Edits to a minibinder against a nucleotidyltransferase family protein

The target is a nucleotidyltransferase family protein from Eubacteriales, or possibly one domain of it.

Target sequence: MAQIYSINQLRDLVSPVAKQFGVKRVYVFGSYGRKEATAKSDLDLRIDAGNIRSLFELADFRLTLEERLAMPVDVVTSDIDDRRFLKTISSDEVLLYAEQ

The site centres on a target helix, entered from a loop at Ser54. It presents nonpolar Leu55, Phe56, Leu58, Ala59 and Leu63 alongside polar or charged Glu57, Asp60, Arg62, Thr64 and Glu67, with Asp74 on a nearby strand. The binder is a helical protein of 89 residues.

Starting design: MKEELKAEIIDALFRIAEILGVDGNPEQYIPYYRLEGFSIRRLLKILKVLWEELEKEKESGRFNEAQIKIYEEHEERIEKLEKIFEELN

Computed backbone of the complex, before any changes:
């Protein structure tokens, strides 16, 4: 059953996982950030990785979110080597989680 | 048989992480003993996630000939591993 999450629902579902993995910040961008999501949309996240320090941990984080949300999730870190992409998404991002 | 399948999946993860190693030595990021606690199904899912990242990097055009050869070897390997897993279920 396809579902379109509200931003508050995303915050509730993503924050426990982000805390579990020691992520510093999570932002949503793409169609969810622009409030244009459909039932077919993926969830696009940018993270300040924090305690995620390996490709294995990043993959595990992505999979954990996909299981909790029952939808495809794509995750990029803030240190990716594509400054043009980061600039493009920065205007549409919505903060979902920040560590305390 | 299950032990051998798990070990082969872990080796494939290590080889892919080596190609994708963005912060130096891939052994620092995927210690073998931490992966043995995961189910074969979980490890295969992780393998597919890392494979997707490898394909994106390959499409960027930054792979040298050695990396392309490793990529091609893993494409066949992943298909074989998925088939073996499906046959065990």
């Amino acid at each position: 059953m396809a579902q379109i999450y509200s931003i508050n629902q995303l915050r509730d579902l993503v924050s426990p996982v982000a805390k579990q993995f020691g992520v510093k910040r999570v932002y949503v961008f793409g169609s969810y950030g622009r409030k244009e999501a459909t039932a077919k949309s993926d969830l696009d996240l940018r993270i300040d990785a924090g305690n995620i320090r390996s490709l294995f941990e990043l993959a595990d984080f992505r999979l954990t979110l996909e299981e909790r949300l029952a939808m495809p999730v794509d995750v990029v870190t803030s240190d990716i080597d594509d400054r043009r992409f980061l600039k493009t998404i920065s205007s549409d991002e919505v903060l979902l989680y920040a560590e305390q | 048989m299950k032990e051998e399948l798990k070990a082969e999946i872990i080796d494939a993860l290590f080889r892919i992480a080596e190609i994708l190693g963005v912060d130096g030595n891939p052994e620092q990021y995927i210690p073998y003993y931490r992966l043995e606690g995961f189910s074969i199904r979980r490890l295969l899912k992780i393998l597919k996630v890392l494979w997707e990242e490898l394909e994106k990097e390959k499409e960027s055009g930054r792979f040298n000939e050695a990396q392309i050869k490793i990529y091609e070897e893993h494409e066949e390997r992943i298909e074989k591993l998925e088939k073996i897993f499906e046959e065990l279920n």

All structures and binding effects described here are computed predictions, not measurements. Each round edits the binder and is compared with the baseline, the best design up to that point.

Round 1 puts alanine in place of Leu54, a residue of the binder's third helix with no stable target contact. The modelled interface holds level, and the baseline stays. Alanine makes no contact either. The salt bridge from binder Lys56 to target Asp74 disappears, as does the like-charge approach of binder Glu53 to that aspartate.

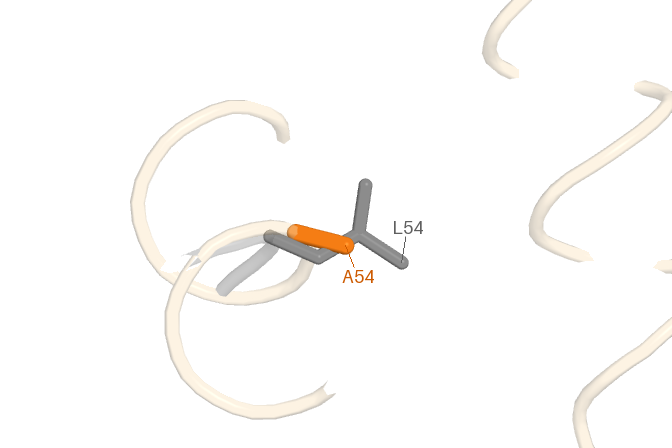
Alanine in place of Leu54, with the old side chain gray and the new one orange; target residues, blue in the close-ups, are too distant to appear here. Each close-up shows one of several predicted models, with close polar atoms joined by dashes; the text counts only contacts that most of the models share.

Round 2 combines glutamine in place of Arg42 with isoleucine in place of Leu50, both in the third helix. Arg42 forms salt bridges with target Asp60 and Glu67, hydrogen bonds to Thr64 and the Asp60 backbone, and rests against Leu63; Leu50 touches target Leu55 and Ala59. The modelled interface deteriorates sharply, and both edits are dropped. No reliable pose emerges. Loss of the positive charge is a plausible cause, though the pairing leaves this open.

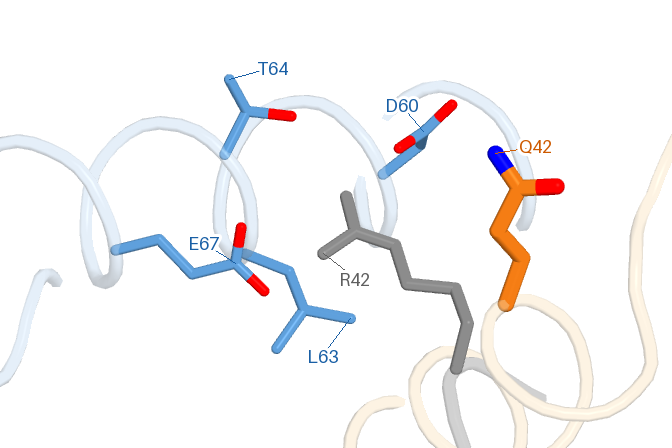
Glutamine in place of Arg42, with target Asp60, Leu63, Thr64 and Glu67.

Round 3 tests aspartate in place of Arg42 alone, at the same cluster of target side chains. A large deterioration of the modelled interface follows, and arginine stays. The binder again has no dependable placement, probably because a short, negative side chain cannot bridge target Asp60 and Glu67 and would repel them.

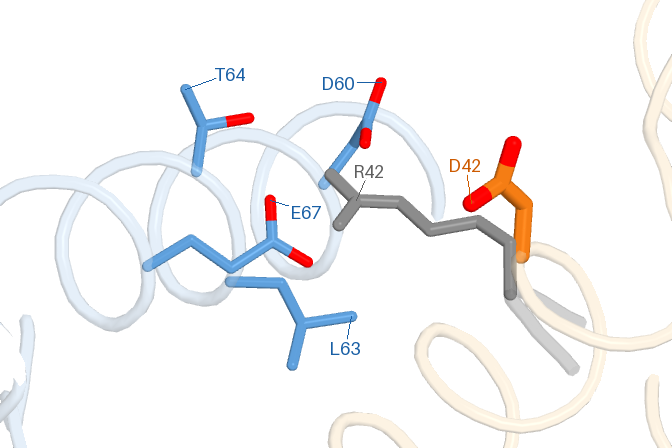
Aspartate in place of Arg42, laid onto the earlier design's pose, with target Asp60, Leu63, Thr64 and Glu67.

Round 4 introduces tyrosine in place of Ile30, a loop residue that lies against target Phe56. The modelled interface improves, and this design becomes the baseline. Tyrosine keeps that contact and adds target Ser54 and Glu57, while the binder's approaches to Asp74 lapse. A broad ring with a polar tip likely suits this mixture of aromatic and polar neighbours.

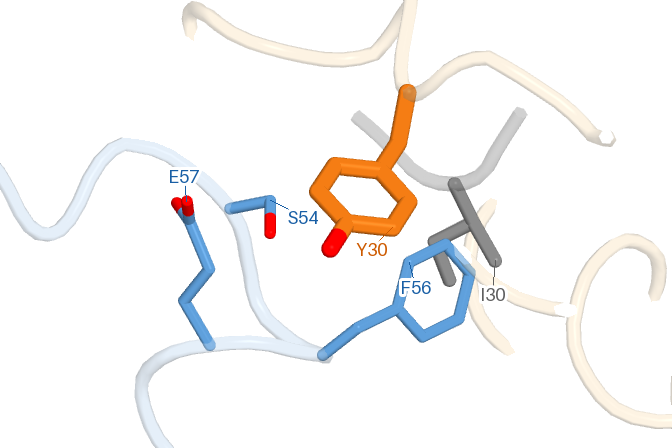
Tyrosine in place of Ile30, with target Ser54, Phe56 and Glu57.

Round 5 places leucine in place of Ile46, which only grazes target Phe56, Ala59, Asp60 and Leu63 from the third helix. The modelled interface deteriorates severely, so isoleucine remains. Leucine settles against target Ala59 and Leu63, binder Tyr30 trades target Ser54 for Asp60, including a hydrogen bond, and binder Leu35 leaves target Phe56. The different branching may disturb the surrounding fit, although the contacts hardly explain so large a loss.

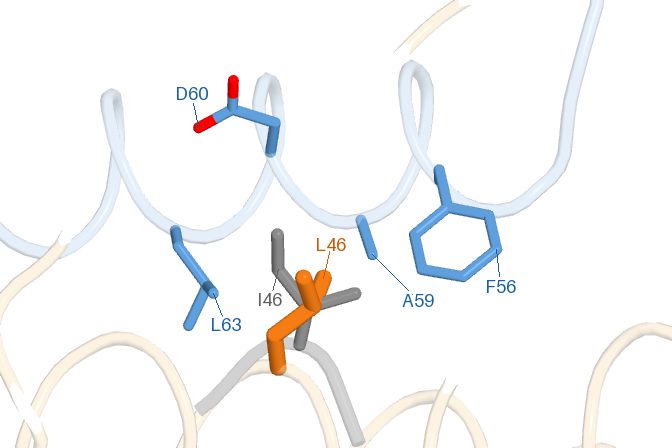
Leucine in place of Ile46, with target Phe56, Ala59, Asp60 and Leu63.

Round 6 pairs methionine in place of Leu13 with aspartate in place of Val22. Leu13, in the first helix, touches target Phe56, while Val22, in a loop, has no lasting contact. Together they improve the modelled interface, and both enter the baseline. Methionine stays on Phe56, and aspartate meets target Leu55 and hydrogen bonds to its backbone; binder Tyr30 lets go of target Ser54. A carboxylate suits the free backbone amides at the start of a helix, but neither edit can be credited separately.

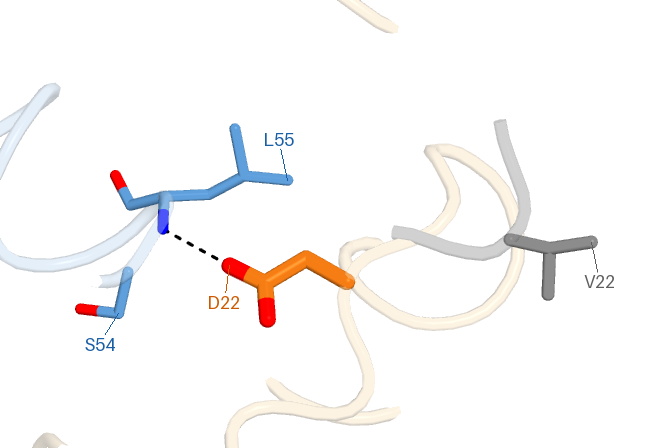
Aspartate in place of Val22, with the old binder laid onto the new pose, beside target Ser54 and Leu55.

Round 7 tries glutamate in place of Asp22, the new partner of the target's Leu55 backbone. The modelled interface is essentially unchanged, and aspartate is retained. Glutamate preserves the hydrogen bond and the Leu55 contact and also reaches target Ser54, suggesting that the loop accommodates either length of acid.

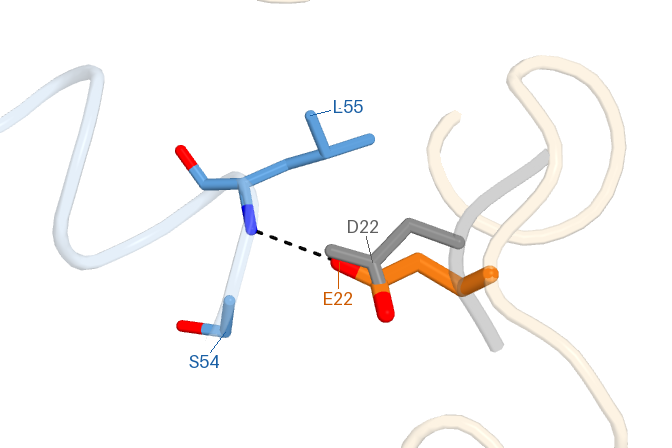
Glutamate in place of Asp22, with target Ser54 and Leu55.

Round 8 brings phenylalanine in place of Arg42, the partner of target Asp60 and Glu67, and aspartate in place of Glu52, which forms a salt bridge from the third helix to target Arg62. The modelled interface deteriorates greatly, and neither edit is kept. The pose becomes too uncertain to read. Every replacement of Arg42 shares this result, which points to the missing arginine, though the shorter acid may contribute.

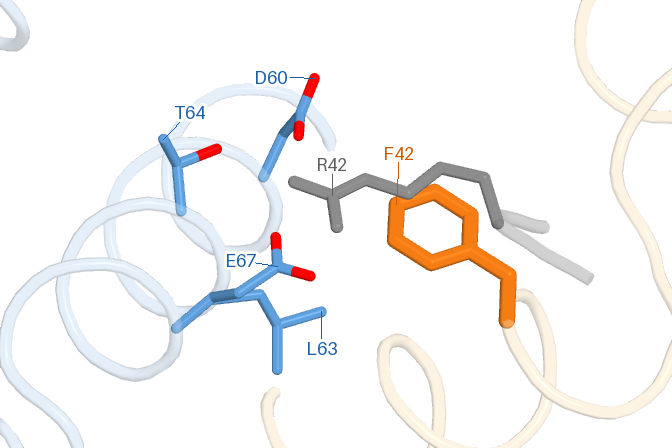
Phenylalanine in place of Arg42, with target Asp60, Leu63, Thr64 and Glu67.

Round 9 uses valine in place of Glu52, the salt-bridge partner of target Arg62. Here the modelled interface deteriorates, and glutamate stays. Valine finds no regular contact, presumably lacking both the reach and the charge to engage the arginine.

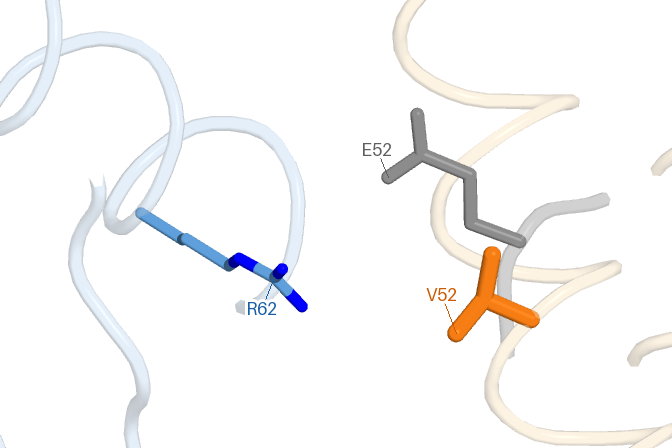
Valine in place of Glu52, with target Arg62.

Round 10 sets tryptophan in place of Phe38, a loop residue resting on target Asp60. The edit makes the modelled interface deteriorate and is discarded. Tryptophan touches the same aspartate, so the contacts do not account for the loss.

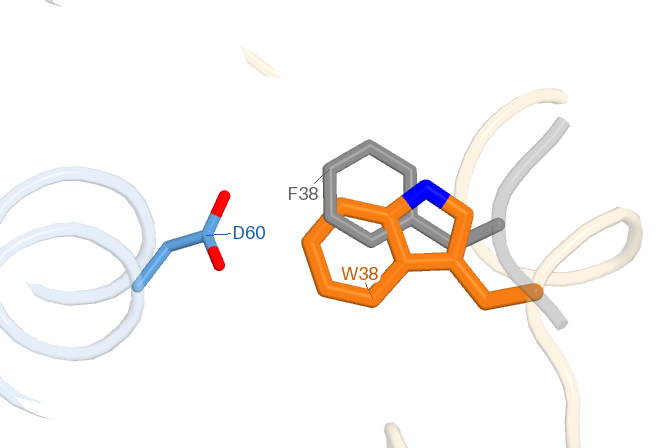
Tryptophan in place of Phe38, with target Asp60.

Round 11 examines tryptophan in place of Tyr29, which lies in a loop against target Arg53 and Ser54. Little changes in the modelled interface, and the baseline stands. The larger ring keeps Arg53 and gives up Ser54, a contact that appears dispensable.

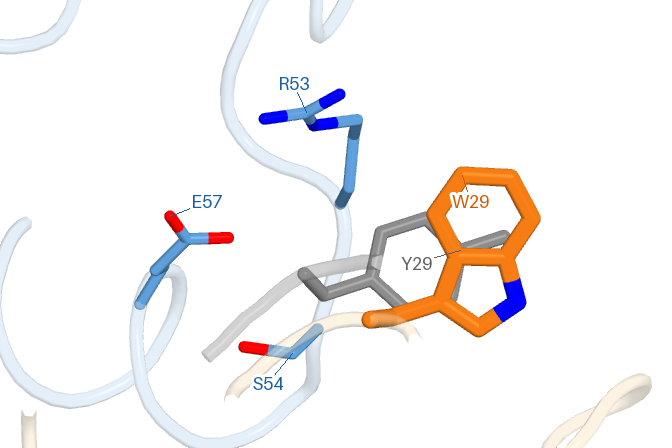
Tryptophan in place of Tyr29, with target Arg53, Ser54 and Glu57.

Round 12 joins glutamate in place of Asp11, a first-helix residue without steady contacts, to glutamate in place of Tyr29, the neighbour of target Arg53 and Ser54. The modelled interface neither improves nor deteriorates appreciably, and the pair is set aside. Glu11 stays clear of the target and Glu29 merely brushes Arg53. Binder Tyr30 regains target Ser54, while binder Asp22 loses target Leu55. Neither a ring at position 29 nor the Asp22 hydrogen bond seems indispensable.

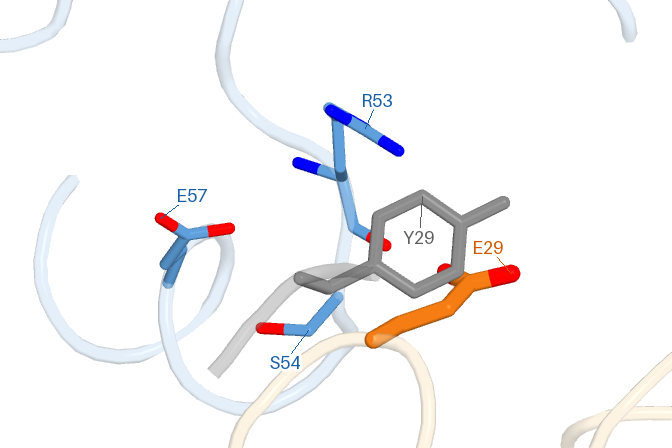
Glutamate in place of Tyr29, with target Arg53, Ser54 and Glu57.

Round 13 has leucine in place of Phe14 and valine in place of Leu50. Phe14 meets target Phe56 from the first helix, and Leu50 now touches target Leu55 and Phe56. With this pair the modelled interface deteriorates, leaving the baseline as it is. Valine keeps its partners, but Leu14 no longer reaches the target. Binder Leu35 also leaves target Phe56 as binder Ile46 gains it, and binder Asp22 loses target Leu55. The smaller side chains probably enclose this nonpolar patch less well, though their shares are unresolved.

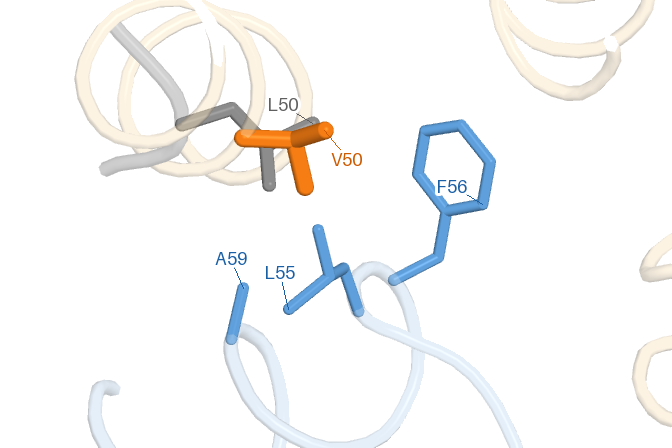
Valine in place of Leu50, with target Leu55, Phe56 and Ala59.

Round 14 puts histidine in place of Arg34 in the second helix. This arginine paired with target Glu57 in the starting design but has no persistent contact in the baseline. The modelled interface stays about level, and the edit is not adopted. Histidine makes no contact either, so there is apparently little to lose here.

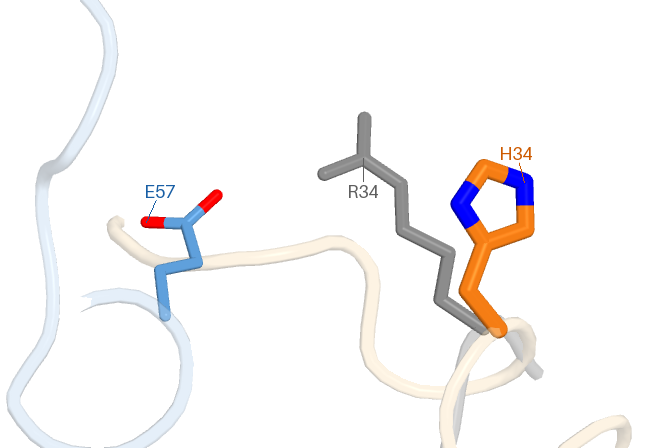
Histidine in place of Arg34, with target Glu57.

Round 15 introduces tryptophan in place of Glu53, a third-helix residue that forms a salt bridge with target Arg62. The result is an improved modelled interface and a new baseline. Tryptophan gives up the bridge and lies against target Leu55, Leu58 and Ala59. Covering this nonpolar surface likely outweighs the lost charge pair, particularly since binder Glu52 still engages Arg62.

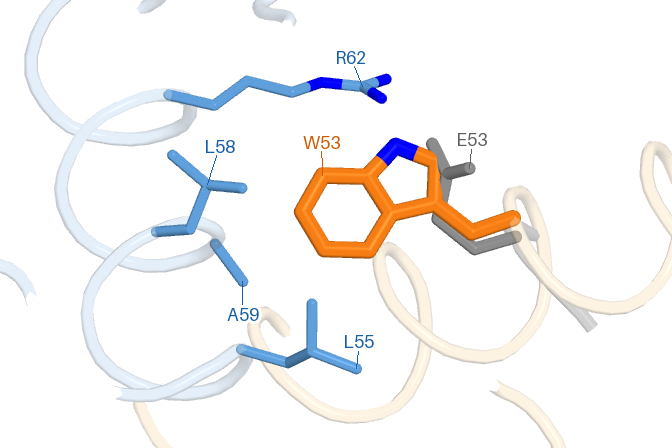
Tryptophan in place of Glu53, with target Leu55, Leu58, Ala59 and Arg62.

Round 16 tests aspartate in place of Val49, which sits in the third helix against target Ala59, Arg62 and Leu63. The modelled interface deteriorates steeply, and valine is kept. Aspartate retains Ala59 and forms a salt bridge with Arg62 but loses Leu63, and the bridges from binder Lys45 and Glu52 to target Glu67 and Arg62 break. New contacts from binder Pro26 and Tyr29 do not compensate. Burying a charge against a largely nonpolar surface is the likely cost.

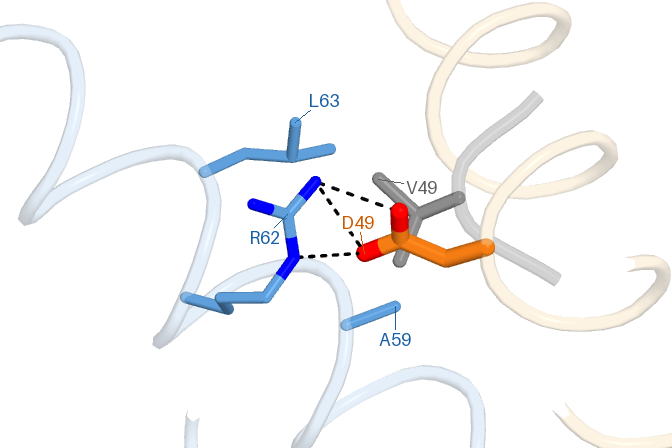
Aspartate in place of Val49, with target Ala59, Arg62 and Leu63.

Round 17 combines glutamate in place of Asn25, in a loop, with methionine in place of Leu88, in the fourth helix; neither original residue holds a target contact. No clear change appears in the modelled interface, and the baseline persists. The new side chains also stay off the target, which probably explains the indifference.

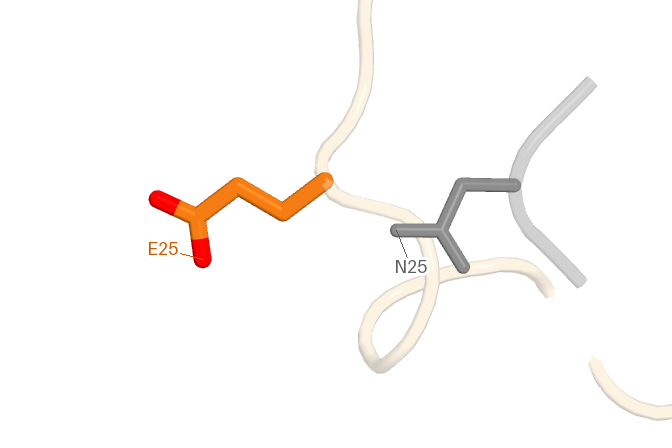
Glutamate in place of Asn25, with the old binder laid onto the new pose and no target residue near enough to draw.

Round 18 pairs histidine in place of Tyr30, which touches target Phe56 and Glu57, with tyrosine in place of Val49, which touches target Ala59, Arg62 and Leu63. The deterioration of the modelled interface is large, and both edits are dropped. Histidine only skims Glu57. Tyr49 keeps Ala59 and Arg62 but loses Leu63, as do binder Arg42 and Lys45, and the salt bridge from binder Glu52 breaks. The bulky ring may wedge the helices apart while histidine uncovers Phe56, but the effects cannot be separated.

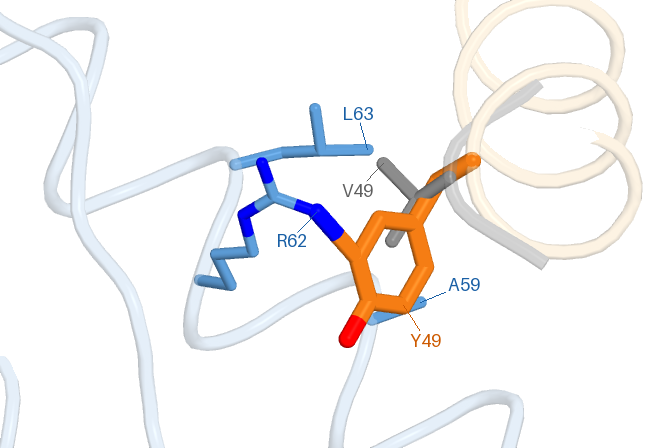
Tyrosine in place of Val49, with target Ala59, Arg62 and Leu63.

Round 19 tries lysine in place of Glu18, a first-helix residue with no sustained target contact. The modelled interface is much the same, and glutamate remains. Lysine also finds no partner, so the charge here seems to matter little.

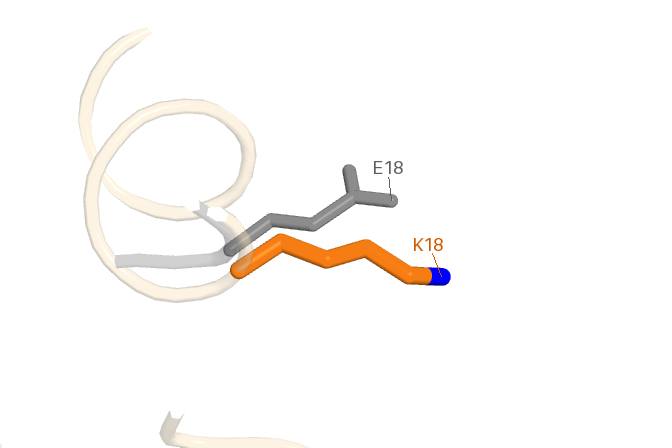
Lysine in place of Glu18, with no target residue near enough to draw.

The best design is the baseline from round 15, carrying Met13, Asp22, Tyr30 and Trp53. Its modelled interface improves greatly on the starting design's and is predicted with confidence.

Final design: MKEELKAEIIDAMFRIAEILGDDGNPEQYYPYYRLEGFSIRRLLKILKVLWEWLEKEKESGRFNEAQIKIYEEHEERIEKLEKIFEELN

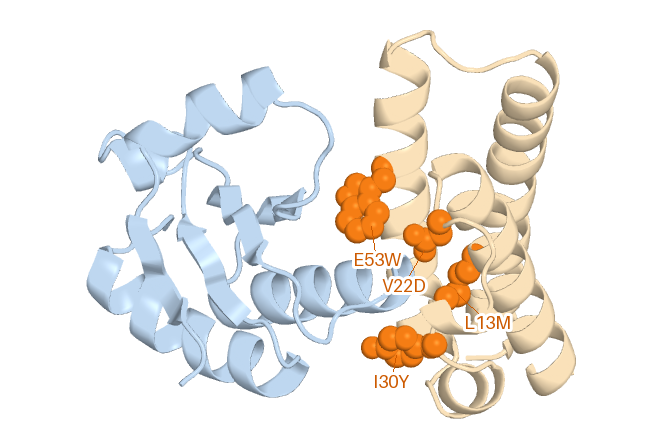
The whole final complex, with the target pale blue, the binder pale orange and side chains that differ from the start as orange spheres.

The predictions favor a binder that covers the nonpolar face of the target helix and pairs with the charges beside it. Around target Phe56, the preferred design has tyrosine at binder position 30, supported by Met13, Phe14, Ala17, Leu35 and Leu50. A large aromatic side chain at binder position 53 covers target Leu55, Leu58 and Ala59, and an acid at 22 can meet the Leu55 backbone, though its separate value is uncertain. Near target Leu63, the models prefer compact, beta-branched side chains, with isoleucine at binder position 46 and valine at 49. Among the charges, they favor binder Arg42 between target Asp60 and Glu67, accompanied by Lys45, and binder Glu52 opposite target Arg62.

The predictions argue against replacing binder Arg42, removing the acid at 52, or placing leucine at 46, tryptophan at 38 or a negative charge at 49. Added bulk at 49 and smaller side chains at 14, 30 and 50 are also suspect, though tested only in pairs. Binder positions 11, 18, 25, 29, 34, 54 and 88 tolerate the edits tried, with no predicted gain.